A nanobody on the strand face of an S4 domain protein from Mesotoga

The target is an RNA-binding S4 domain-containing protein from Mesotoga, shown here as the stretch that is modelled: MRLDKFLKVNGIIKRRVIAKEAIDKGYVERNNVPAKPSSELKPGDVVSVSFSNRTLVVRVTEEFLSEVIRETRE

The binder is a nanobody, a single antibody domain of 119 residues, and its starting sequence is: QVQLQESGGGLVQAGGSLRLSCAASGTISRNTMTGWYRQAPGKQREWVAGIFGDGVATYADFVKGRFTISRDNAKNTVFLQMNSLKPEDTAVYYCNRRIPGRGGTDEPWGKGTQVTVSS

The predicted pose of the binder on its target:
Amino acid sequence: MRLDKFLKVNGIIKRRVIAKEAIDKGYVERNNVPAKPSSELKPGDVVSVSFSNRTLVVRVTEEFLSEVIRETRE
Amino acid sequence: QVQLQESGGGLVQAGGSLRLSCAASGTISRNTMTGWYRQAPGKQREWVAGIFGDGVATYADFVKGRFTISRDNAKNTVFLQMNSLKPEDTAVYYCNRRIPGRGGTDEPWGKGTQVTVSS
Repeated sequence: MRLDKFLKVNGIIKRRVIAKEAIDKGYVERNNVPAKPSSELKPGDVVSVSFSNRTLVVRVTEEFLSEVIRETRE
Repeated sequence: QVQLQESGGGLVQAGGSLRLSCAASGTISRNTMTGWYRQAPGKQREWVAGIFGDGVATYADFVKGRFTISRDNAKNTVFLQMNSLKPEDTAVYYCNRRIPGRGGTDEPWGKGTQVTVSS
């Protein structure tokens, strides 16, 4: 599943356009490195998303759902 | 400055085991993720496994129970136990440590540790 679709389908980022922009700007990381727009997610991948004052870290399940494993604040 | 040192690589026969270490000289917060990556000749670096400072671990799909990531709280060291090794696991293995979501790539990759699995 593409990273931007995953973020939208799981309700992490409301719009795919905003998800793509966040990826391009380096606010989304895959497996502890900045994600690429071409990223294809696999089960077990770790996705982090930086919001204004917190970071959400999720694991990709076998069903391509998000399992929250960490939420950190500033 | 915090430097990471990879060690524990070597030559092993298929089906064998190796234990890699990622040692840091500095303090690691519970929100820091230590990740293991590998790069074979002519291929892109790929993620293998990661563990947070509080012990939460996750693995790449291809690992499927063959590798285990763990940490030593007292020494700020992260281990990668690799079992049932295959020739396709032959690569240079690197570790990095980052707080997820901090942006940028402040930390350069280390020299890595060579793992060679003979058939």

Residues are numbered sequentially along each chain as shown, so the nanobody numbers are not from an antibody scheme. All the structures and outcomes below are computed, not measured, and the predicted effects on binding may be mistaken.

The site on the target is mostly a face of strands. Val33, Val46, Val57 and Ile69 offer greasy surface, Arg59 and Arg70 bring positive charge, and Glu29 and Glu74 bring negative charge. Loop residues Asn31 and Asn32 add polar groups. In the starting model, the binder's first loop (CDR1) lies near target Arg70 and Asn32, its second loop (CDR2) covers Val46, Val57 and Arg70, and its third loop (CDR3) reaches Glu29, Asn32 and Val57. Two charge pairs stand out: binder Asp54 with target Arg70, and binder Arg98 with target Glu29. Each design below is compared with the current lead, which at first is the starting sequence.

The first design carries Met33Gln/Gly103Gln, one mutation in CDR1 and one in CDR3. The calculation neither favors nor disfavors it, so the lead stays. Met33 packs on target Asn32 and Val46 and makes a backbone hydrogen bond to Asn32. Gln33 gives up that packing for a hydrogen bond to Asn32, while residue 103 stays at the edge of the interface either way. Probably the polar contact roughly pays for the lost greasy one.

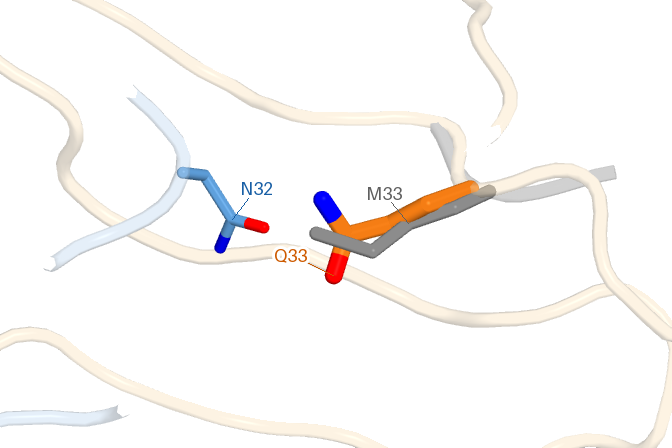
Met33Gln beside target Asn32, with the old side chain in gray, the new one in orange and the target in blue. The close-ups each come from a single predicted structure, whose polar contacts are dashed; the description keeps to bonds found in a majority of the models.

Next comes Val56Asn/Pro100Leu, in CDR2 and CDR3. It is strongly disfavored by the calculation, and the lead is unchanged. Val56 sits lightly against target Ile69 and Arg70, and Pro100 packs on Val57. With both replaced, the model no longer settles on a reliable placement, so there are no new contacts to interpret. Swapping greasy Val56 for polar asparagine may hurt, but the pair cannot be separated.

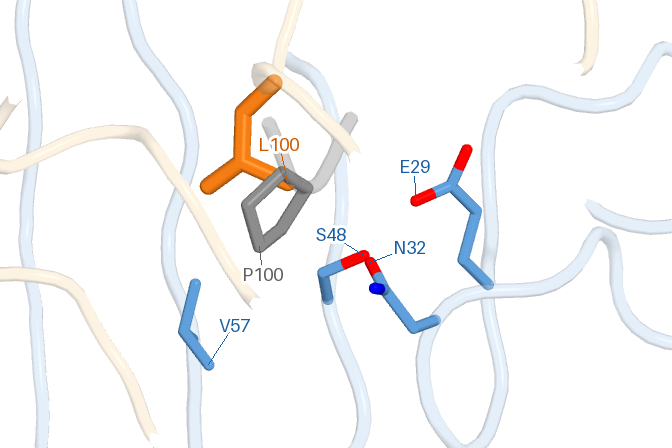
Pro100Leu, laid onto the earlier design's pose, near target Glu29, Asn32, Ser48 and Val57.

Tyr59His changes a single residue at the end of CDR2. The calculation is indifferent to it, and the lead remains. Tyr59 only grazes target Pro43 and Gly44, and His59 does the same. A side chain that contributes so little can plausibly be exchanged at little cost.

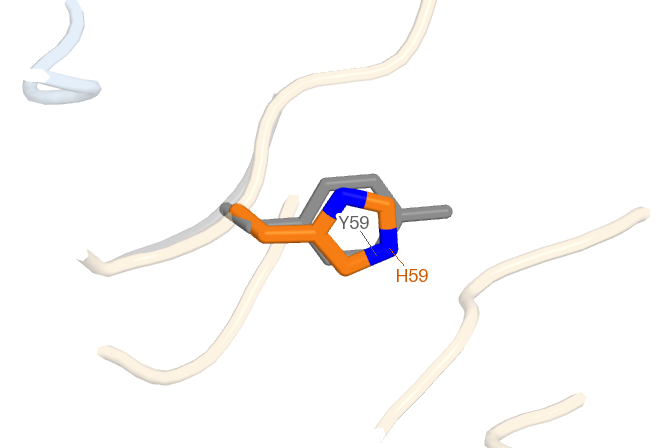
Tyr59His, where no target residue is close enough to be drawn.

Ile99Gly/Gly103Asp/Gly104Ser places three mutations in CDR3. The calculation disfavors this design heavily, and it is dropped. In the lead, all three positions touch the target only lightly: Ile99 at Glu29, Gly103 at Gly26 and Glu29, and Gly104 at Pro34. The variant has no dependable pose. One possible factor is that Asp103 brings negative charge towards target Glu29, though the three changes are not tested apart.

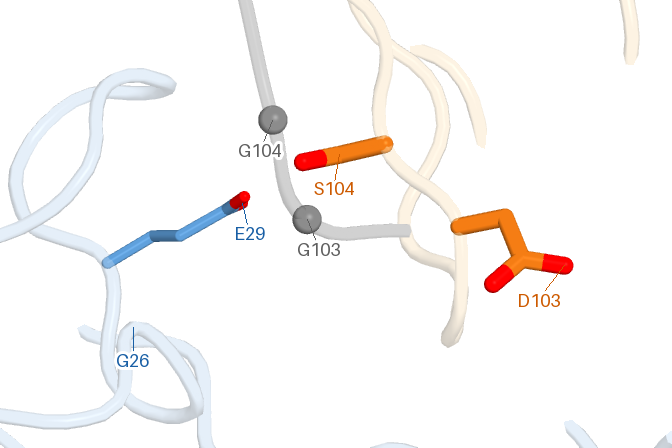
Gly103Asp and Gly104Ser, laid onto the earlier design's pose, near target Gly26 and Glu29.

Met33Glu returns to the CDR1 methionine, this time alone. It is disfavored by the calculation, so the lead holds. Glu33 makes a hydrogen bond to target Asn32 but loses the methionine's packing on Asn32 and Val46. The binder also shifts, and Trp47 gives up its packing on Gly44 and Asp45. A likely reason is that a charged group is a poor substitute for a greasy one beside Val46.

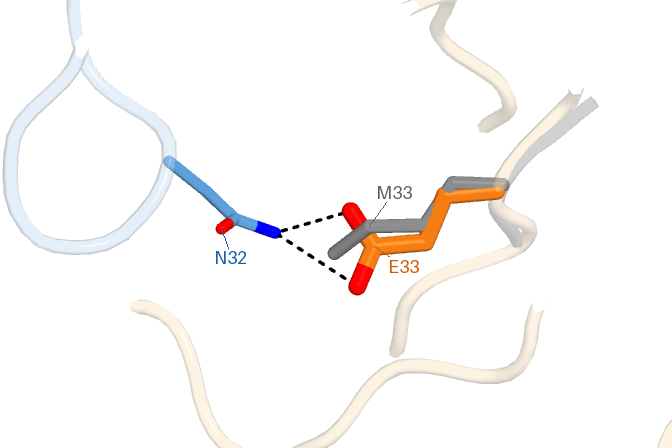
Met33Glu beside target Asn32, with the old binder laid onto the new pose.

Ile99Leu/Pro100Leu alters two neighbors in CDR3. Here the calculation is again strongly unfavorable, and the lead is kept. Ile99 merely brushes target Glu29, whereas Pro100 packs on Val57. The variant finds no trustworthy pose. Both new residues are still greasy, so loss of greasiness does not explain the result; leucine lacks proline's rigidity, which may matter in this loop.

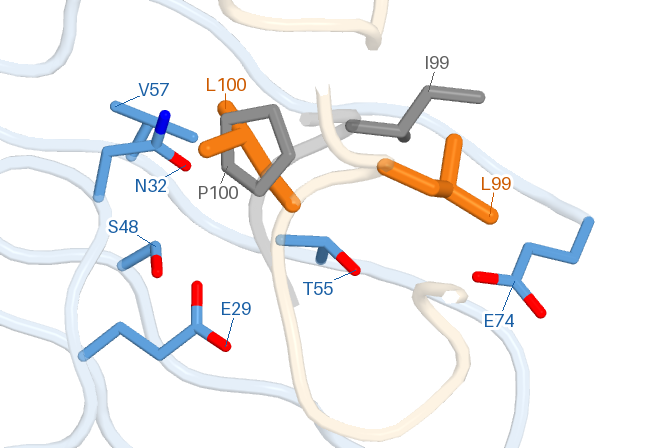
Ile99Leu and Pro100Leu near target Glu29, Asn32, Ser48, Thr55, Val57 and Glu74.

Asn31Arg is a single change in CDR1. The calculation favors it, and it becomes the current lead. Binder Asn31 makes one hydrogen bond, to target Arg70. Arg31 instead forms a salt bridge with Glu74, hydrogen bonds to Thr55 and to the backbone of Ser52, and packs on Asn53, Thr55, Thr72 and Glu74. The pose shifts, and some contacts from Met33, Tyr37 and Trp47 are lost. The gain plausibly comes from pairing the new positive charge with Glu74 and moving away from a partner that is itself positive.

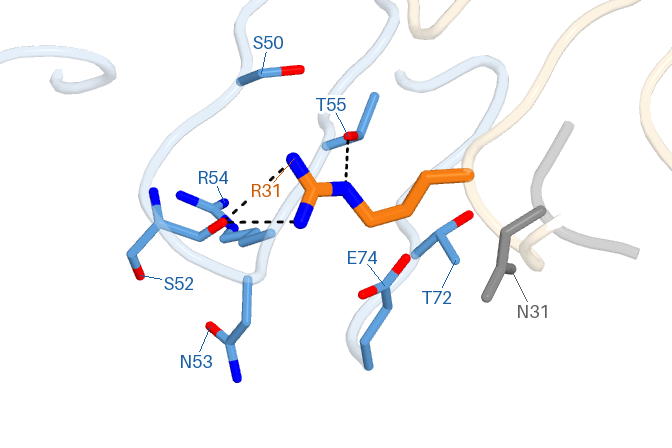
Asn31Arg near target Ser50, Ser52, Asn53, Arg54, Thr55, Thr72 and Glu74, with the old binder laid onto the new pose.

Arg31Asn/Ala57Thr puts asparagine back at 31 and adds a threonine in CDR2. This combination is disfavored by the calculation, so Arg31 stays in the lead. The salt bridge with target Glu74 and its surrounding contacts disappear, and Asn31 returns to a hydrogen bond with Arg70. Thr57 gains a backbone hydrogen bond to Arg59, where Ala57 has no steady contact. Losing the Glu74 charge pair is a reasonable explanation, but the threonine may contribute too.

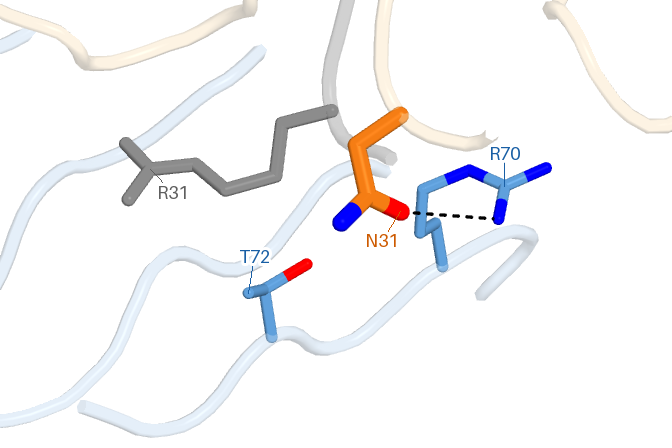
Arg31Asn near target Arg70 and Thr72, with the old binder laid onto the new pose.

Arg31Asn/Phe52Tyr/Thr58Val makes the same reversion at 31, now with two CDR2 mutations. The calculation favors it by a wide margin, and all three changes carry forward in the new lead. Asn31 hydrogen bonds to target Arg70 and Thr72 in place of the arginine's contacts around Glu74. Tyr52 keeps the aromatic packing on Arg70, and Val58 packs on both Val46 and Ile69, where Thr58 reaches only Ile69. Greasy valine suits that greasy patch, which may be part of the gain, but the three mutations are never separated.

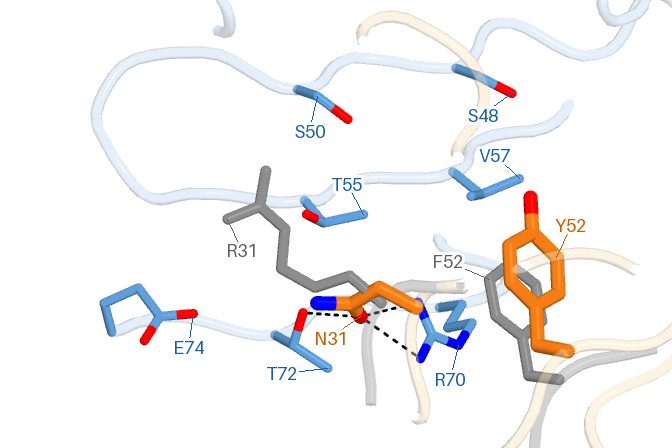
Arg31Asn and Phe52Tyr near target Ser48, Ser50, Thr55, Val57, Arg70, Thr72 and Glu74.

Asp54Glu/Val58Met lengthens two CDR2 side chains. The calculation disfavors it strongly, and the lead stands. On paper the direct contacts look sound: Glu54 keeps the salt bridge with target Arg70, and Met58 packs on Val46, Val57 and Ile69. The losses lie nearby, where Val56 no longer packs on Arg70, Tyr59 loses its backbone hydrogen bond to Arg59, and Asp61 leaves Gly44. Perhaps the longer side chains disturb the fit of the loop.

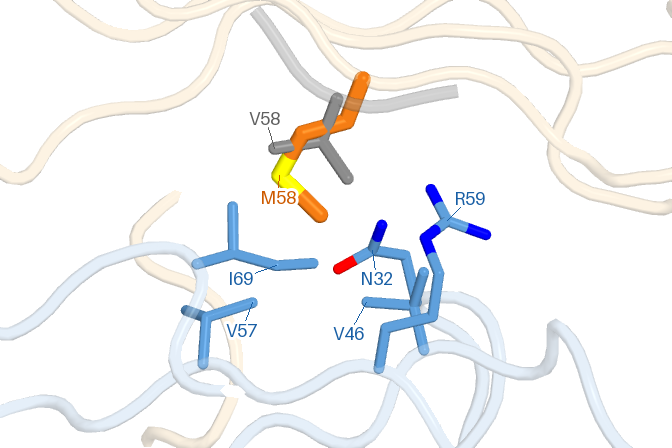
Val58Met near target Asn32, Val46, Val57, Arg59 and Ile69.

Tyr52Leu/Val58His alters two CDR2 positions at once. It too is strongly disfavored by the calculation and goes no further. Tyr52 packs on target Arg70, and Val58 on Val46 and Ile69; with both replaced, no firm pose emerges. Leucine removes an aromatic ring and histidine puts a polar group where a greasy one sat, so either could be responsible.

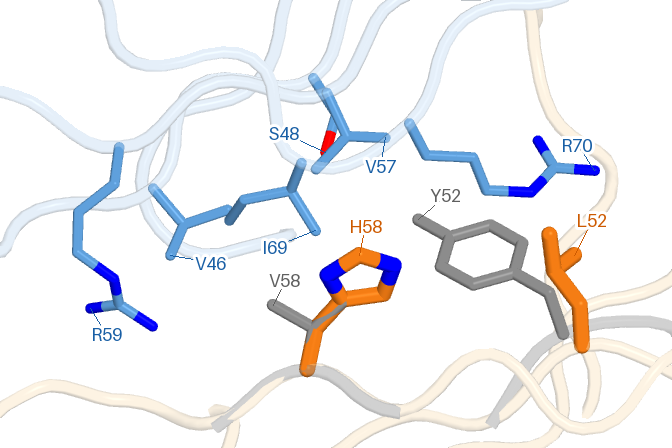
Tyr52Leu and Val58His, laid onto the earlier design's pose, near target Val46, Ser48, Val57, Arg59, Ile69 and Arg70.

Arg30Ser trims a long charged side chain in CDR1. The calculation sees no real difference, and the lead is retained. Arg30 makes a backbone hydrogen bond to target Arg70 and packs on Thr72. Ser30 keeps the first and loses the second. Since the surviving bond comes from the backbone, the side chain probably matters little here.

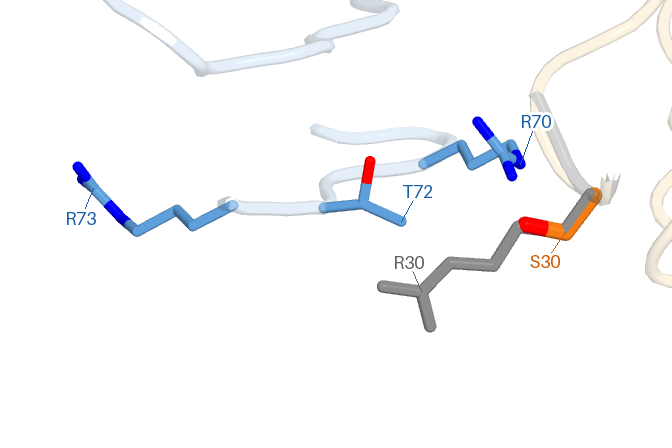
Arg30Ser near target Arg70, Thr72 and Arg73.

Arg98His tests the CDR3 arginine by itself. It is disfavored by the calculation, leaving the lead in place. Arg98 forms a salt bridge with target Glu29 and a hydrogen bond to the backbone of Asn32. His98 keeps only a hydrogen bond to Glu29, and Pro100 loses its packing on Asn32. The weaker, less certain positive charge of histidine is a likely cause.

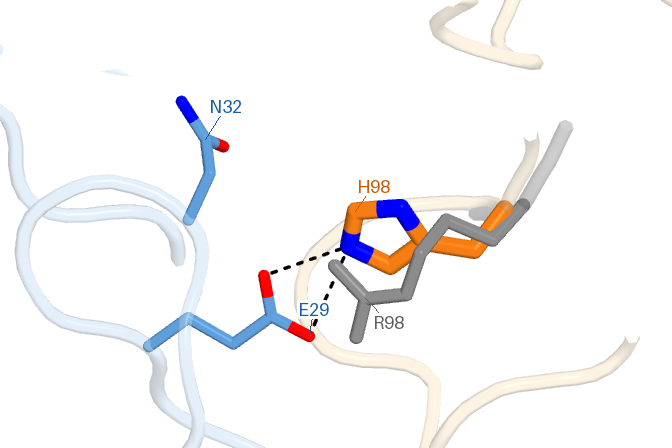
Arg98His near target Glu29 and Asn32.

Asn31Gly removes the CDR1 side chain altogether. The calculation disfavors this one, and Asn31 is kept. The hydrogen bonds to target Arg70 and Thr72 vanish, leaving Gly31 just grazing Arg70. Pro100 also loses its packing on Asn32 and its backbone hydrogen bond to Ser50. Glycine has no side chain with which to replace the polar contacts, which fits the result.

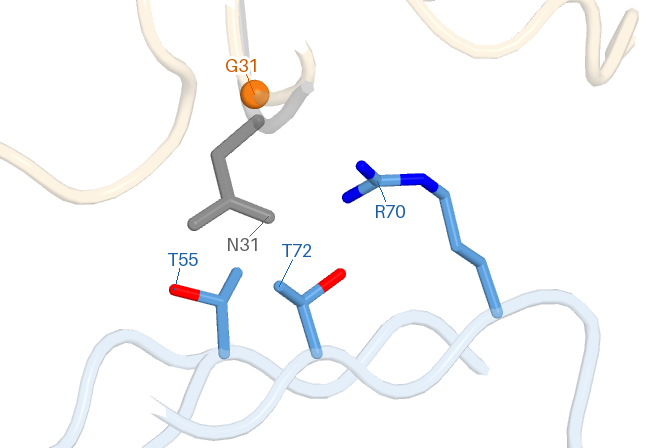
Asn31Gly near target Thr55, Arg70 and Thr72.

Tyr59Ser/Glu107Asp pairs a mutation at the end of CDR2 with one late in CDR3. It is favored by the calculation and becomes the current lead. Ser59 keeps the backbone hydrogen bond to target Arg59 that Tyr59 makes, and residue 107 has no steady contact before or after. The one recorded gain is Thr105 packing on Pro34. These contacts hardly account for the improvement, and the two mutations are not tested apart.

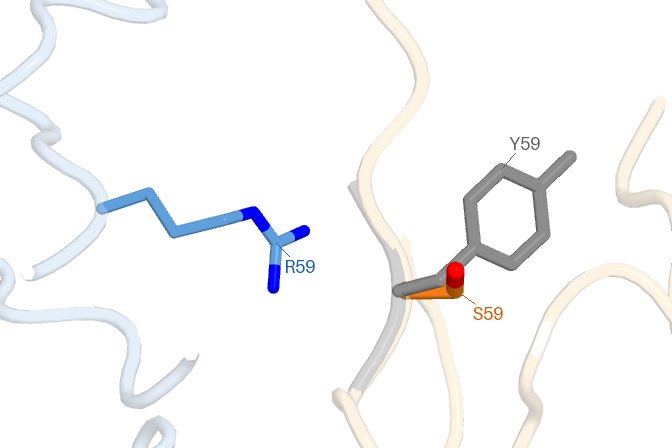
Tyr59Ser near target Arg59.

Tyr52Arg/Arg102Trp/Thr105Arg changes one CDR2 residue and two in CDR3. The calculation disfavors it strongly, and the lead is not replaced. Tyr52 packs on target Val57 and Arg70, Arg102 lightly meets Gly26 and Ser50, and Thr105 packs on Pro34. The variant gives no reliable pose. Arg52 would bring positive charge towards positive Arg70, a plausible problem, although any of the three could be at fault.

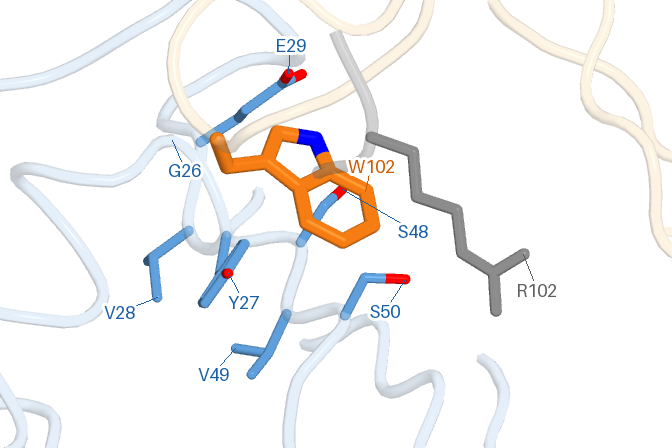
Arg102Trp, laid onto the earlier design's pose, near target Gly26, Tyr27, Val28, Glu29, Ser48, Val49 and Ser50.

The overall best is therefore the design that adds Tyr59Ser/Glu107Asp. It differs from the start by Phe52Tyr, Thr58Val, Tyr59Ser and Glu107Asp, has the original Asn31, and is strongly favored over the start by the calculation: QVQLQESGGGLVQAGGSLRLSCAASGTISRNTMTGWYRQAPGKQREWVAGIYGDGVAVSADFVKGRFTISRDNAKNTVFLQMNSLKPEDTAVYYCNRRIPGRGGTDDPWGKGTQVTVSS

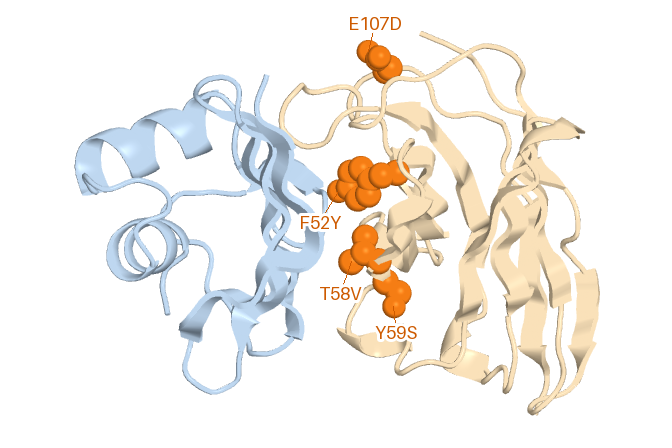
The whole final complex, with the target in pale blue, the binder in pale orange and the side chains that differ from the start as orange spheres.

What the predictions favor for this target is a binder that matches charge at the edges and greasy surface in the middle. The clearest single-mutation evidence is in two places. Position 98 wants arginine, to pair with target Glu29. Position 31 wants a side chain that can make polar contacts: asparagine serves Arg70 and Thr72 in the final design, arginine is an alternative that reaches Glu74 and is favored over asparagine in the starting background, and glycine is a poor choice.

Position 33 is better without a negative charge, while glutamine, tried only alongside another change, appears tolerable. In CDR2, an aromatic residue at 52 to lie against Arg70 and a compact greasy one at 58 to meet Val46 and Ile69 look like good choices, and Asp54 supplies the charge partner for Arg70. The evidence for these three is less direct, because their mutations always come in combination. Positions 30 and 59 tolerate change, as their lasting contacts come from the backbone.

What to avoid, with the same caution, is leucine at 100, arginine or leucine at 52, histidine or methionine at 58, and several simultaneous changes in CDR3, since every design containing them is strongly disfavored.